# Fitting a minibinder to an acidic, helical face of VapC

This site on the ribonuclease VapC poses a problem of mixed chemistry. Its helices display glutamates, serines and only a little hydrophobic surface, so a binder must cover the nonpolar patches while compensating polar groups for the water they lose.

Target sequence: MPAIDTNVLVRYLIADDRKQFETAKQFIEEAITNEALFIPVSVSVELEWVLRSLYEVKKAMIITTFNRLLEAREIEFQEESAIEIALSLYADNNADFADCLHIASAQTQGRVPLVTLDRKASRIEGAKLLV

Starting minibinder sequence: SERLWREIVPAVLRELKRLVEAGRPYLSPEDHEIGIRVYRAFVELFARVDLRNDQVIRVLIRHPLRRMRKVFHHEPRMFEEFERKVDALVRQAD

This is the structural model for those sequences.
Amino acid sequence: MPAIDTNVLVRYLIADDRKQFETAKQFIEEAITNEALFIPVSVSVELEWVLRSLYEVKKAMIITTFNRLLEAREIEFQEESAIEIALSLYADNNADFADCLHIASAQTQGRVPLVTLDRKASRIEGAKLLV
Amino acid sequence: SERLWREIVPAVLRELKRLVEAGRPYLSPEDHEIGIRVYRAFVELFARVDLRNDQVIRVLIRHPLRRMRKVFHHEPRMFEEFERKVDALVRQAD
């Protein structure tokens, strides 16, 4: 089961370079036919940052994009339960996705509270502000 | 409430186990093994999580639904029955 990096995902999702999109699409379609694709948790964090910061994709569309990837039969996310919790926290709070994922990972490991200096993140259940 | 989740979570896990067991004659050996691994993973996950966190529990209960829909893509009626049972259980926490 091959892993996929952020740049391949971005070319497929954004399709801003026709040749790179066709290359990414061909790879993804071939891999899905043979076996599942694996998305490392670090790629998930980077993907959100790239979509938000470089392509100015709005929060609601970023959440939709992740949910579509989660629904794909042949895609497996590392820490998938934490990704799902993070998306729910992200939808409901003002903290950025990375902080929501940190809290979600702590939740799925039973290692709450996540200690943080970020005031927005500290408002989420499972986080605690370091004062 | 935590009291409700202490009753509901085990009931969801029992329904997940029943679905995986009922799926044996209809699933490929590979898909059935995935179903068993999903069940075991969620048993361990719910043993670790804080049942006081309503939002986390509601999200985590939906995760088996997503995973089992993929496993049972050729048997959608079996999945839909499981989904209805889980939805009914979760509504008890409403």

All structures and binding outcomes here were computed, and none was checked by experiment. Each mutant was built on, and compared with, the best design so far, called the template.

## 1. Valine 49 to threonine

The binder's loop residue Val49 grazed target Gln107 and Thr108. In predicted binding, the threonine mutant was impaired. It had no reliable pose, leaving the cause unclear.

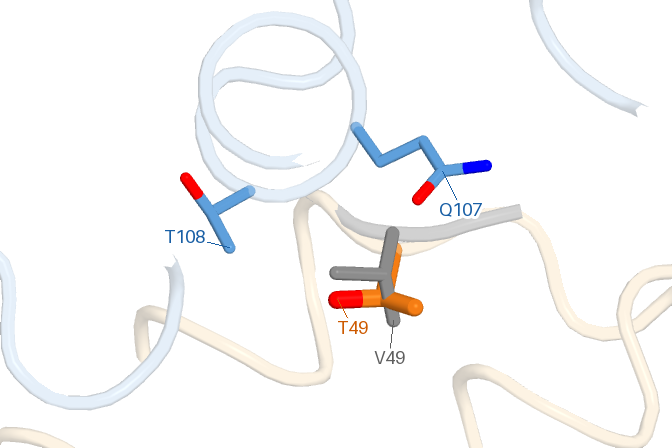
Valine 49 to threonine near target Gln107 and Thr108, with the old side chain gray, the new one orange and target residues blue. Here and below, any dashes link polar atoms that lie close in one sampled model; some don't hold up in repeat predictions, and the text doesn't count them.

## 2. Glutamine 55 to histidine

On binder helix 3, Gln55 hydrogen-bonded to target Asp92 and to both the side chain and backbone of Ser88. The predicted affinity with histidine roughly equalled the template's. His55 retained only the bond to the Ser88 side chain, which apparently sufficed. The template kept glutamine.

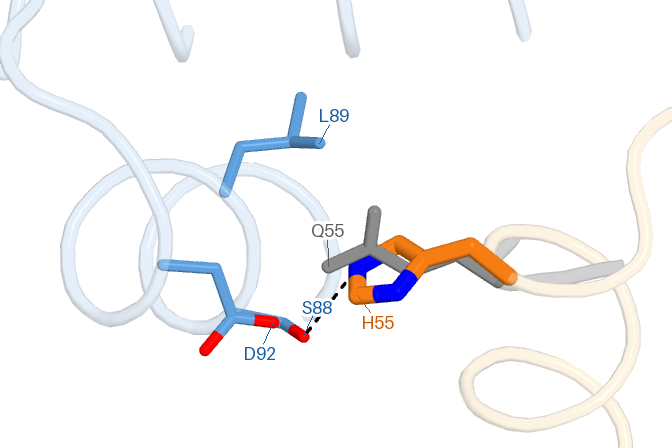
Glutamine 55 to histidine beside target Ser88, Leu89 and Asp92.

## 3. Glutamine 55 to asparagine

This change shortened the same partner of target Ser88 and Asp92 by one carbon. The mutant was expected to bind far less avidly than the template. It could not be placed with confidence. Asparagine may lack the reach that glutamine and histidine share.

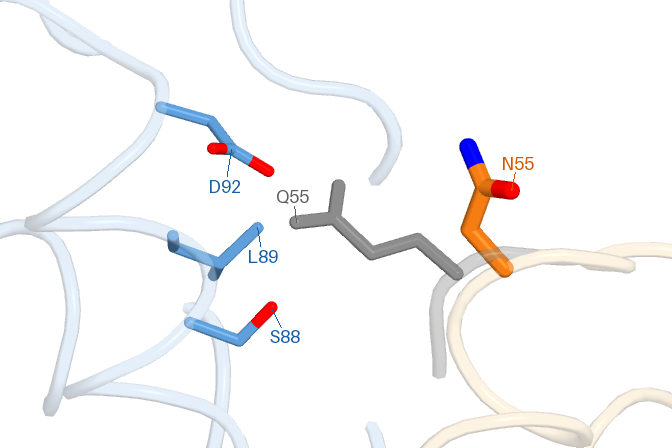
Glutamine 55 to asparagine beside target Ser88, Leu89 and Asp92.

## 4. Arginine 67 to lysine

Arg67, on binder helix 3, only brushed target Glu80. With lysine, the binder was predicted to bind more readily, and it became the template. Lys67 formed a salt bridge with Glu80, which probably outweighed the loss of binder Gln55's bond to the target backbone.

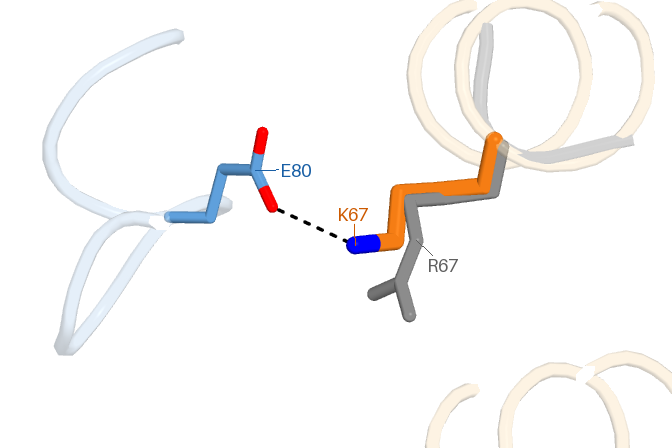
Arginine 67 to lysine beside target Glu80.

## 5. Asparagine 53 to histidine, histidine 63 to asparagine, lysine 67 to asparagine

The binder's loop residue Asn53 rested on target Glu125. On helix 3, His63 hydrogen-bonded to target Ser81 and Glu84, and Lys67 paired with target Glu80. Modelled binding was severely impaired. No dependable pose emerged; losing the helix's polar contacts was a plausible cause, but no change was isolated.

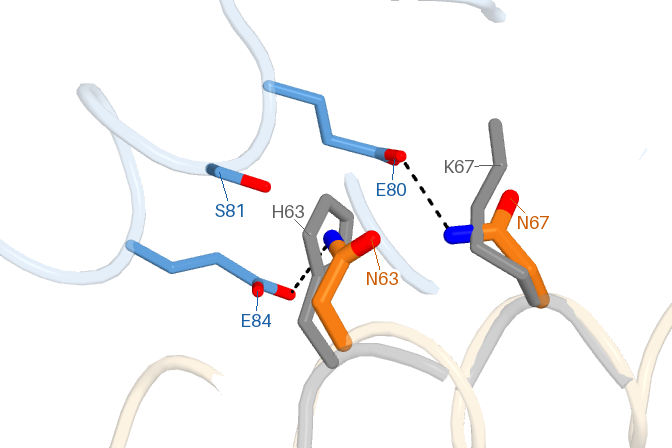
Histidine 63 and lysine 67, each to asparagine, near target Glu80, Ser81 and Glu84.

## 6. Glutamate 33 to alanine, glutamate 83 to lysine, glutamine 92 to leucine

Binder Glu33 on helix 2, and Glu83 and Gln92 on helix 4, had no lasting target contact. The mutant's computed affinity exceeded the template's, and all three changes were kept. The new residues also stayed clear of the target, though binder Gln55 regained its backbone bond. Reduced negative charge may have suited the acidic site.

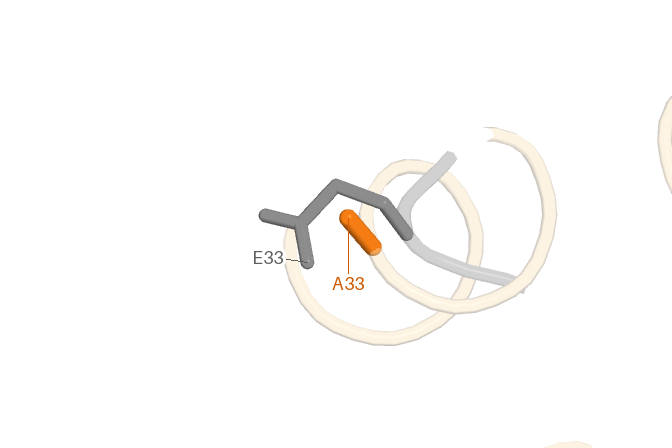
Glutamate 33 to alanine, with no target residue near enough to draw.

## 7. Phenylalanine 42 to leucine, leucine 45 to lysine, leucine 60 to valine

On binder helix 2, Phe42 skimmed target Ser81 and Leu45 lay against target Thr108; Leu60 on helix 3 covered target Ser81 and Ile85. The mutant was expected to bind less avidly. Leu42 and Val60 lost touch with Ser81, while Lys45 hydrogen-bonded to it. Binder His63 lost its bonds to target Glu80 and Ser81, and binder Arg48 traded its bond to the target's Thr108 backbone for one to Gln109. Together, the changes seemingly unsettled neighboring contacts.

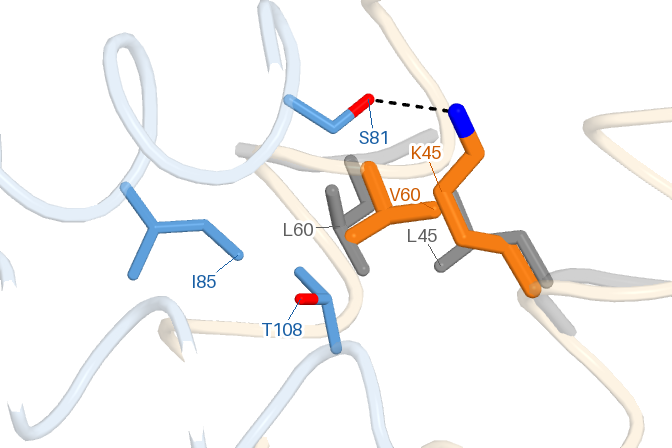
Leucine 45 to lysine and leucine 60 to valine near target Ser81, Ile85 and Thr108.

## 8. Histidine 63 to phenylalanine

Binder His63 nestled against target Glu80, Ser81 and Glu84, hydrogen-bonding to each. With phenylalanine, the binder was predicted to bind much less readily. The new ring touched the same residues without those bonds, and binder Lys70 and His73 also lost contacts. This polar patch probably needed more than a ring to fill it.

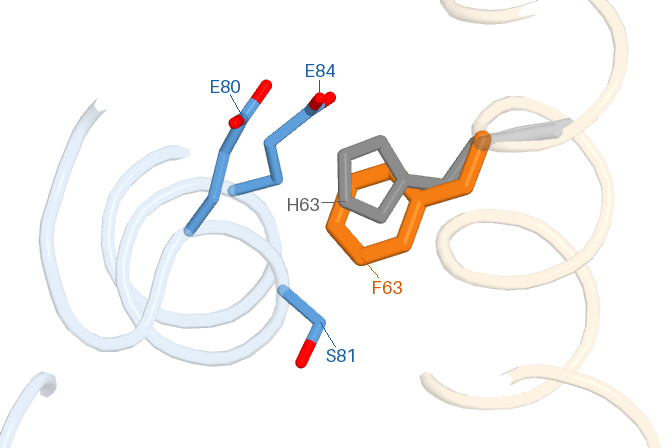
Histidine 63 to phenylalanine against target Glu80, Ser81 and Glu84.

## 9. Asparagine 53 to lysine, glutamine 55 to isoleucine, leucine 60 to histidine

Binder Asn53 touched target Glu125, Gln55 bonded to target Ser88 and Asp92, and Leu60 leaned on target Ser81 and Ile85. In predicted binding, this mutant was greatly impaired. Its placement was uncertain. Removing a hydrogen-bonding side chain and making a hydrophobic contact polar could both have contributed.

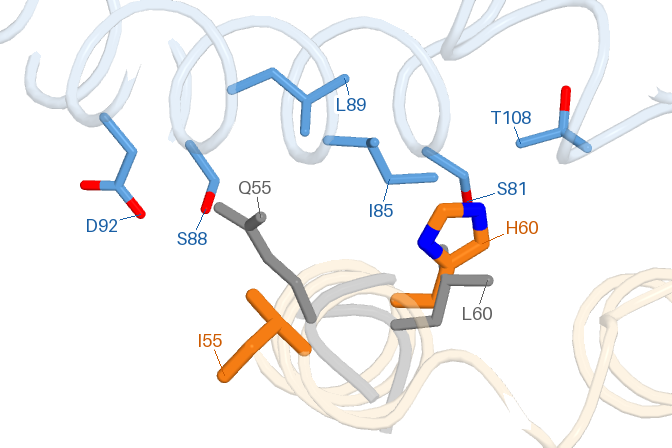
Glutamine 55 to isoleucine and leucine 60 to histidine, overlaid on the template's pose near target Ser81, Ile85, Ser88 and Asp92.

## 10. Valine 49 to leucine, asparagine 53 to aspartate, arginine 66 to glutamate

In the binder's loop, Val49 lay near target Thr108 and Asn53 on target Glu125, while Arg66 on helix 3 formed salt bridges with target Glu71 and Glu84. Computed affinity trailed the template's by a wide margin. No trustworthy pose was found, but two new carboxylates facing glutamates suggested charge repulsion.

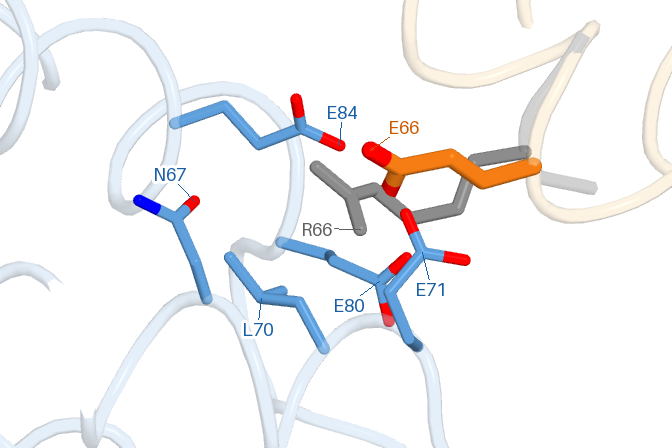
Arginine 66 to glutamate, overlaid on the template's pose near target Leu70, Glu71 and Glu84.

## 11. Arginine 52 to tyrosine

The binder's loop residue Arg52 made only glancing contact with target Glu125. The tyrosine mutant was expected to bind far less avidly. Tyr52 instead brushed target Gln107 and Thr108. Binder Val56 and Leu60 lost some packing, although Asn53 and Arg66 gained hydrogen bonds. The arginine's charge may have mattered more than its light contact implied.

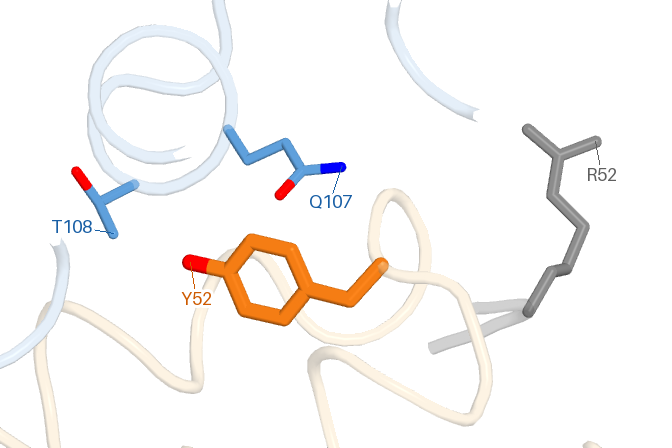
Arginine 52 to tyrosine near target Gln107 and Thr108, with the old binder overlaid on the new pose.

## 12. Proline 64 to leucine

Pro64 sat in binder helix 3 without a steady target partner. With leucine, the binder was predicted to bind more readily, and the change entered the template. Contacts did not explain this: Leu64 made no stable ones, and its neighbors lost some. Replacing proline, which lacks a backbone hydrogen-bond donor, may have steadied the helix.

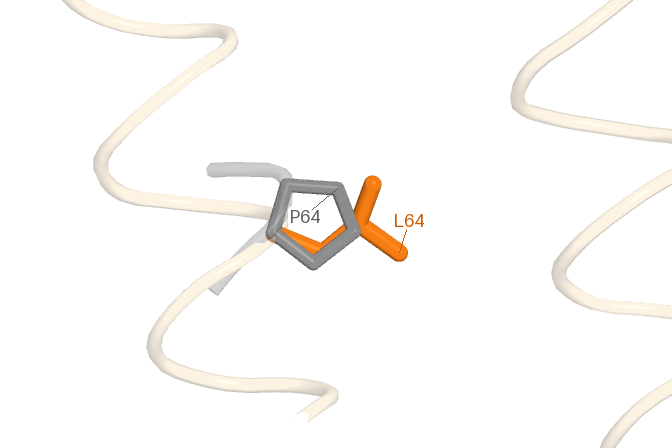
Proline 64 to leucine, with no target residue close enough to show.

## 13. Arginine 24 to alanine

Arg24, on binder helix 1, had no persistent target contact. Modelled binding was essentially unchanged, and the template stood. Ala24 likewise stayed off the interface, probably explaining the tolerance, although binder Lys70's backbone lost a bond to target Arg73.

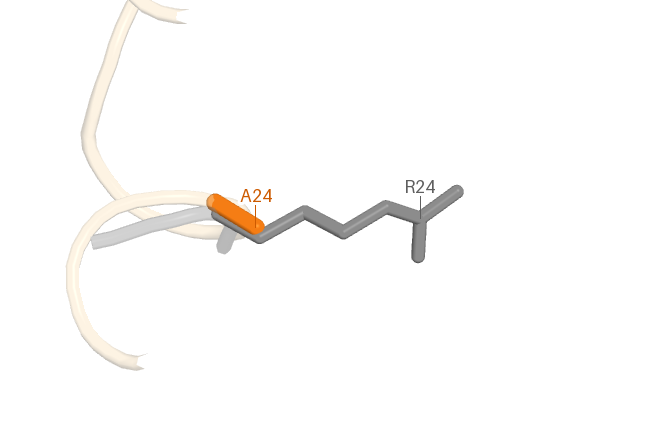
Arginine 24 to alanine, with no target residue in drawing range.

## 14. Valine 59 to arginine, arginine 62 to lysine, lysine 70 to isoleucine

On binder helix 3, Val59 pressed against target Glu84 and Ile85, Arg62 grazed that glutamate, and Lys70 bonded to the backbone of target Leu70 and Ala72. Predicted affinity fell far below the template's. Ile70 kept its packing but not those bonds, Lys62 lost contact, and Arg59 lay on target Ile85 and Ser88. Binder Gln55 lost its bonds to target side chains, perhaps through crowding, though the blame could not be divided.

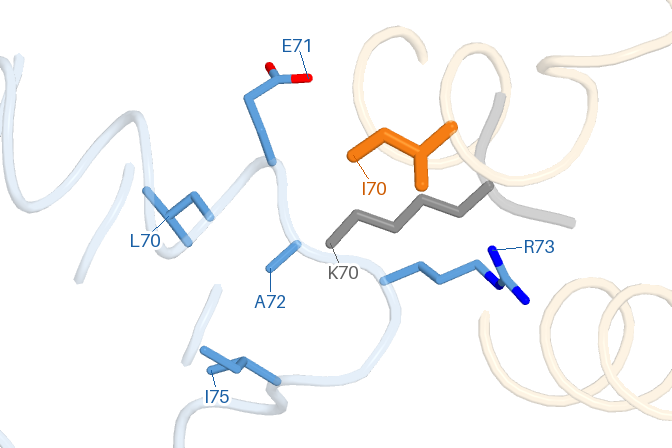
Lysine 70 to isoleucine near target Leu70, Glu71, Ala72 and Arg73.

## 15. Glutamate 7 to arginine, tyrosine 26 to lysine, glutamate 30 to arginine

Binder Glu7 and Tyr26 on helix 1, and Glu30 on helix 2, lacked steady target partners. The mutant was expected to bind about as avidly as the template and was not kept. Only Arg30 reached the target, skimming its Glu74. Extra positive charge alone was apparently not enough.

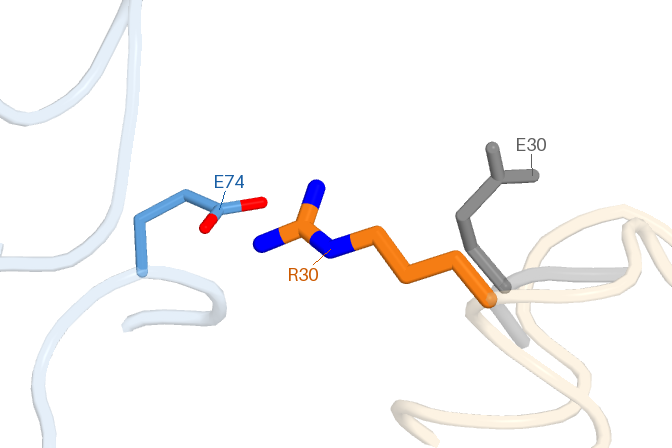
Glutamate 30 to arginine near target Glu74.

## 16. Leucine 45 to phenylalanine

Binder Leu45 rested on target Thr108. With phenylalanine, the binder was predicted to bind much less readily. The ring also reached target Ser81, while binder Arg48 lost its bond to the Thr108 backbone, as in the mutant containing Lys45. Longer side chains here may have displaced helix 2.

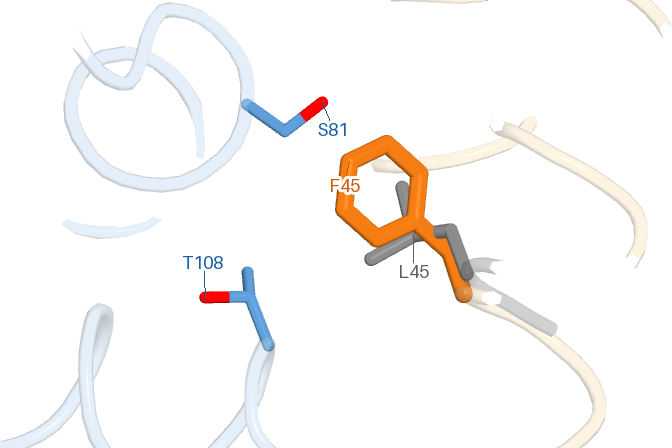
Leucine 45 to phenylalanine near target Ser81 and Thr108.

## 17. Alanine 88 to arginine

Ala88, on binder helix 4, made no lasting target contact. Predicted binding was about the same, so alanine stayed. Arginine found no partner either, presumably being too remote.

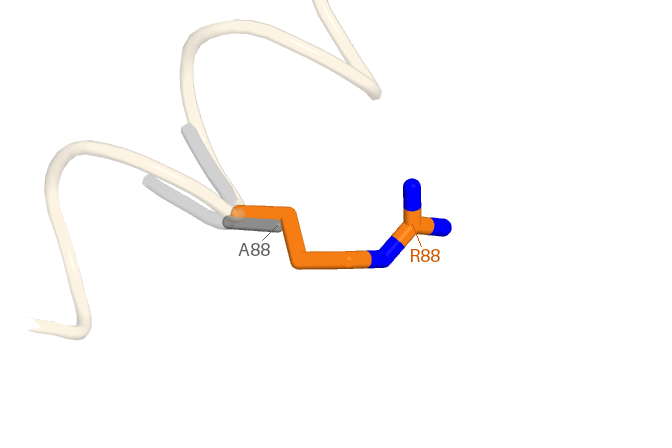
Alanine 88 to arginine, with no target residue near enough to appear.

## The resulting design

The best design came from mutant 12 and was predicted to bind far better than the start, with a confidently modelled interface. It carried arginine 67 to lysine, glutamate 33 to alanine, glutamate 83 to lysine, glutamine 92 to leucine and proline 64 to leucine.

Final sequence: SERLWREIVPAVLRELKRLVEAGRPYLSPEDHAIGIRVYRAFVELFARVDLRNDQVIRVLIRHLLRKMRKVFHHEPRMFEEFKRKVDALVRLAD

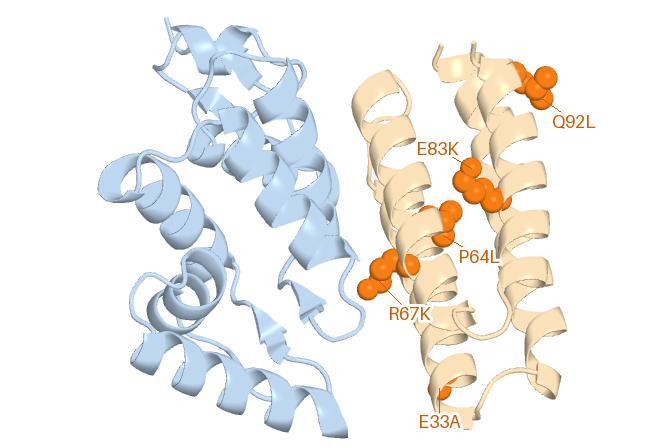
The final complex, with the target pale blue, the binder pale orange and side chains that differ from the start as orange spheres.

## What this target wants

The predictions favored an interface carried by binder helix 3. Its positive side chains met target acids: Lys67 paired with Glu80, and Arg66 with Glu71 and Glu84. Hydrogen-bonding groups also had to reach their partners, with histidine at 63 for the patch around target Ser81, and glutamine or histidine at 55 for target Ser88.

The favored binder placed aliphatic Val56, Val59 and Leu60 over target Ile85, Leu45 on target Thr108, and Arg48 and Lys70 against the target backbone. It retained Arg52 in the loop and preferred leucine to proline at 64. Support for binder positions 59, 60, 66 and 70 came from combined changes, and for 48 and 56 from contacts alone.

The predictions argued against aromatic replacements like those tried at binder positions 45, 52 and 63, a shorter amide at 55, threonine at 49 and, more tentatively, new acids facing the target's glutamates.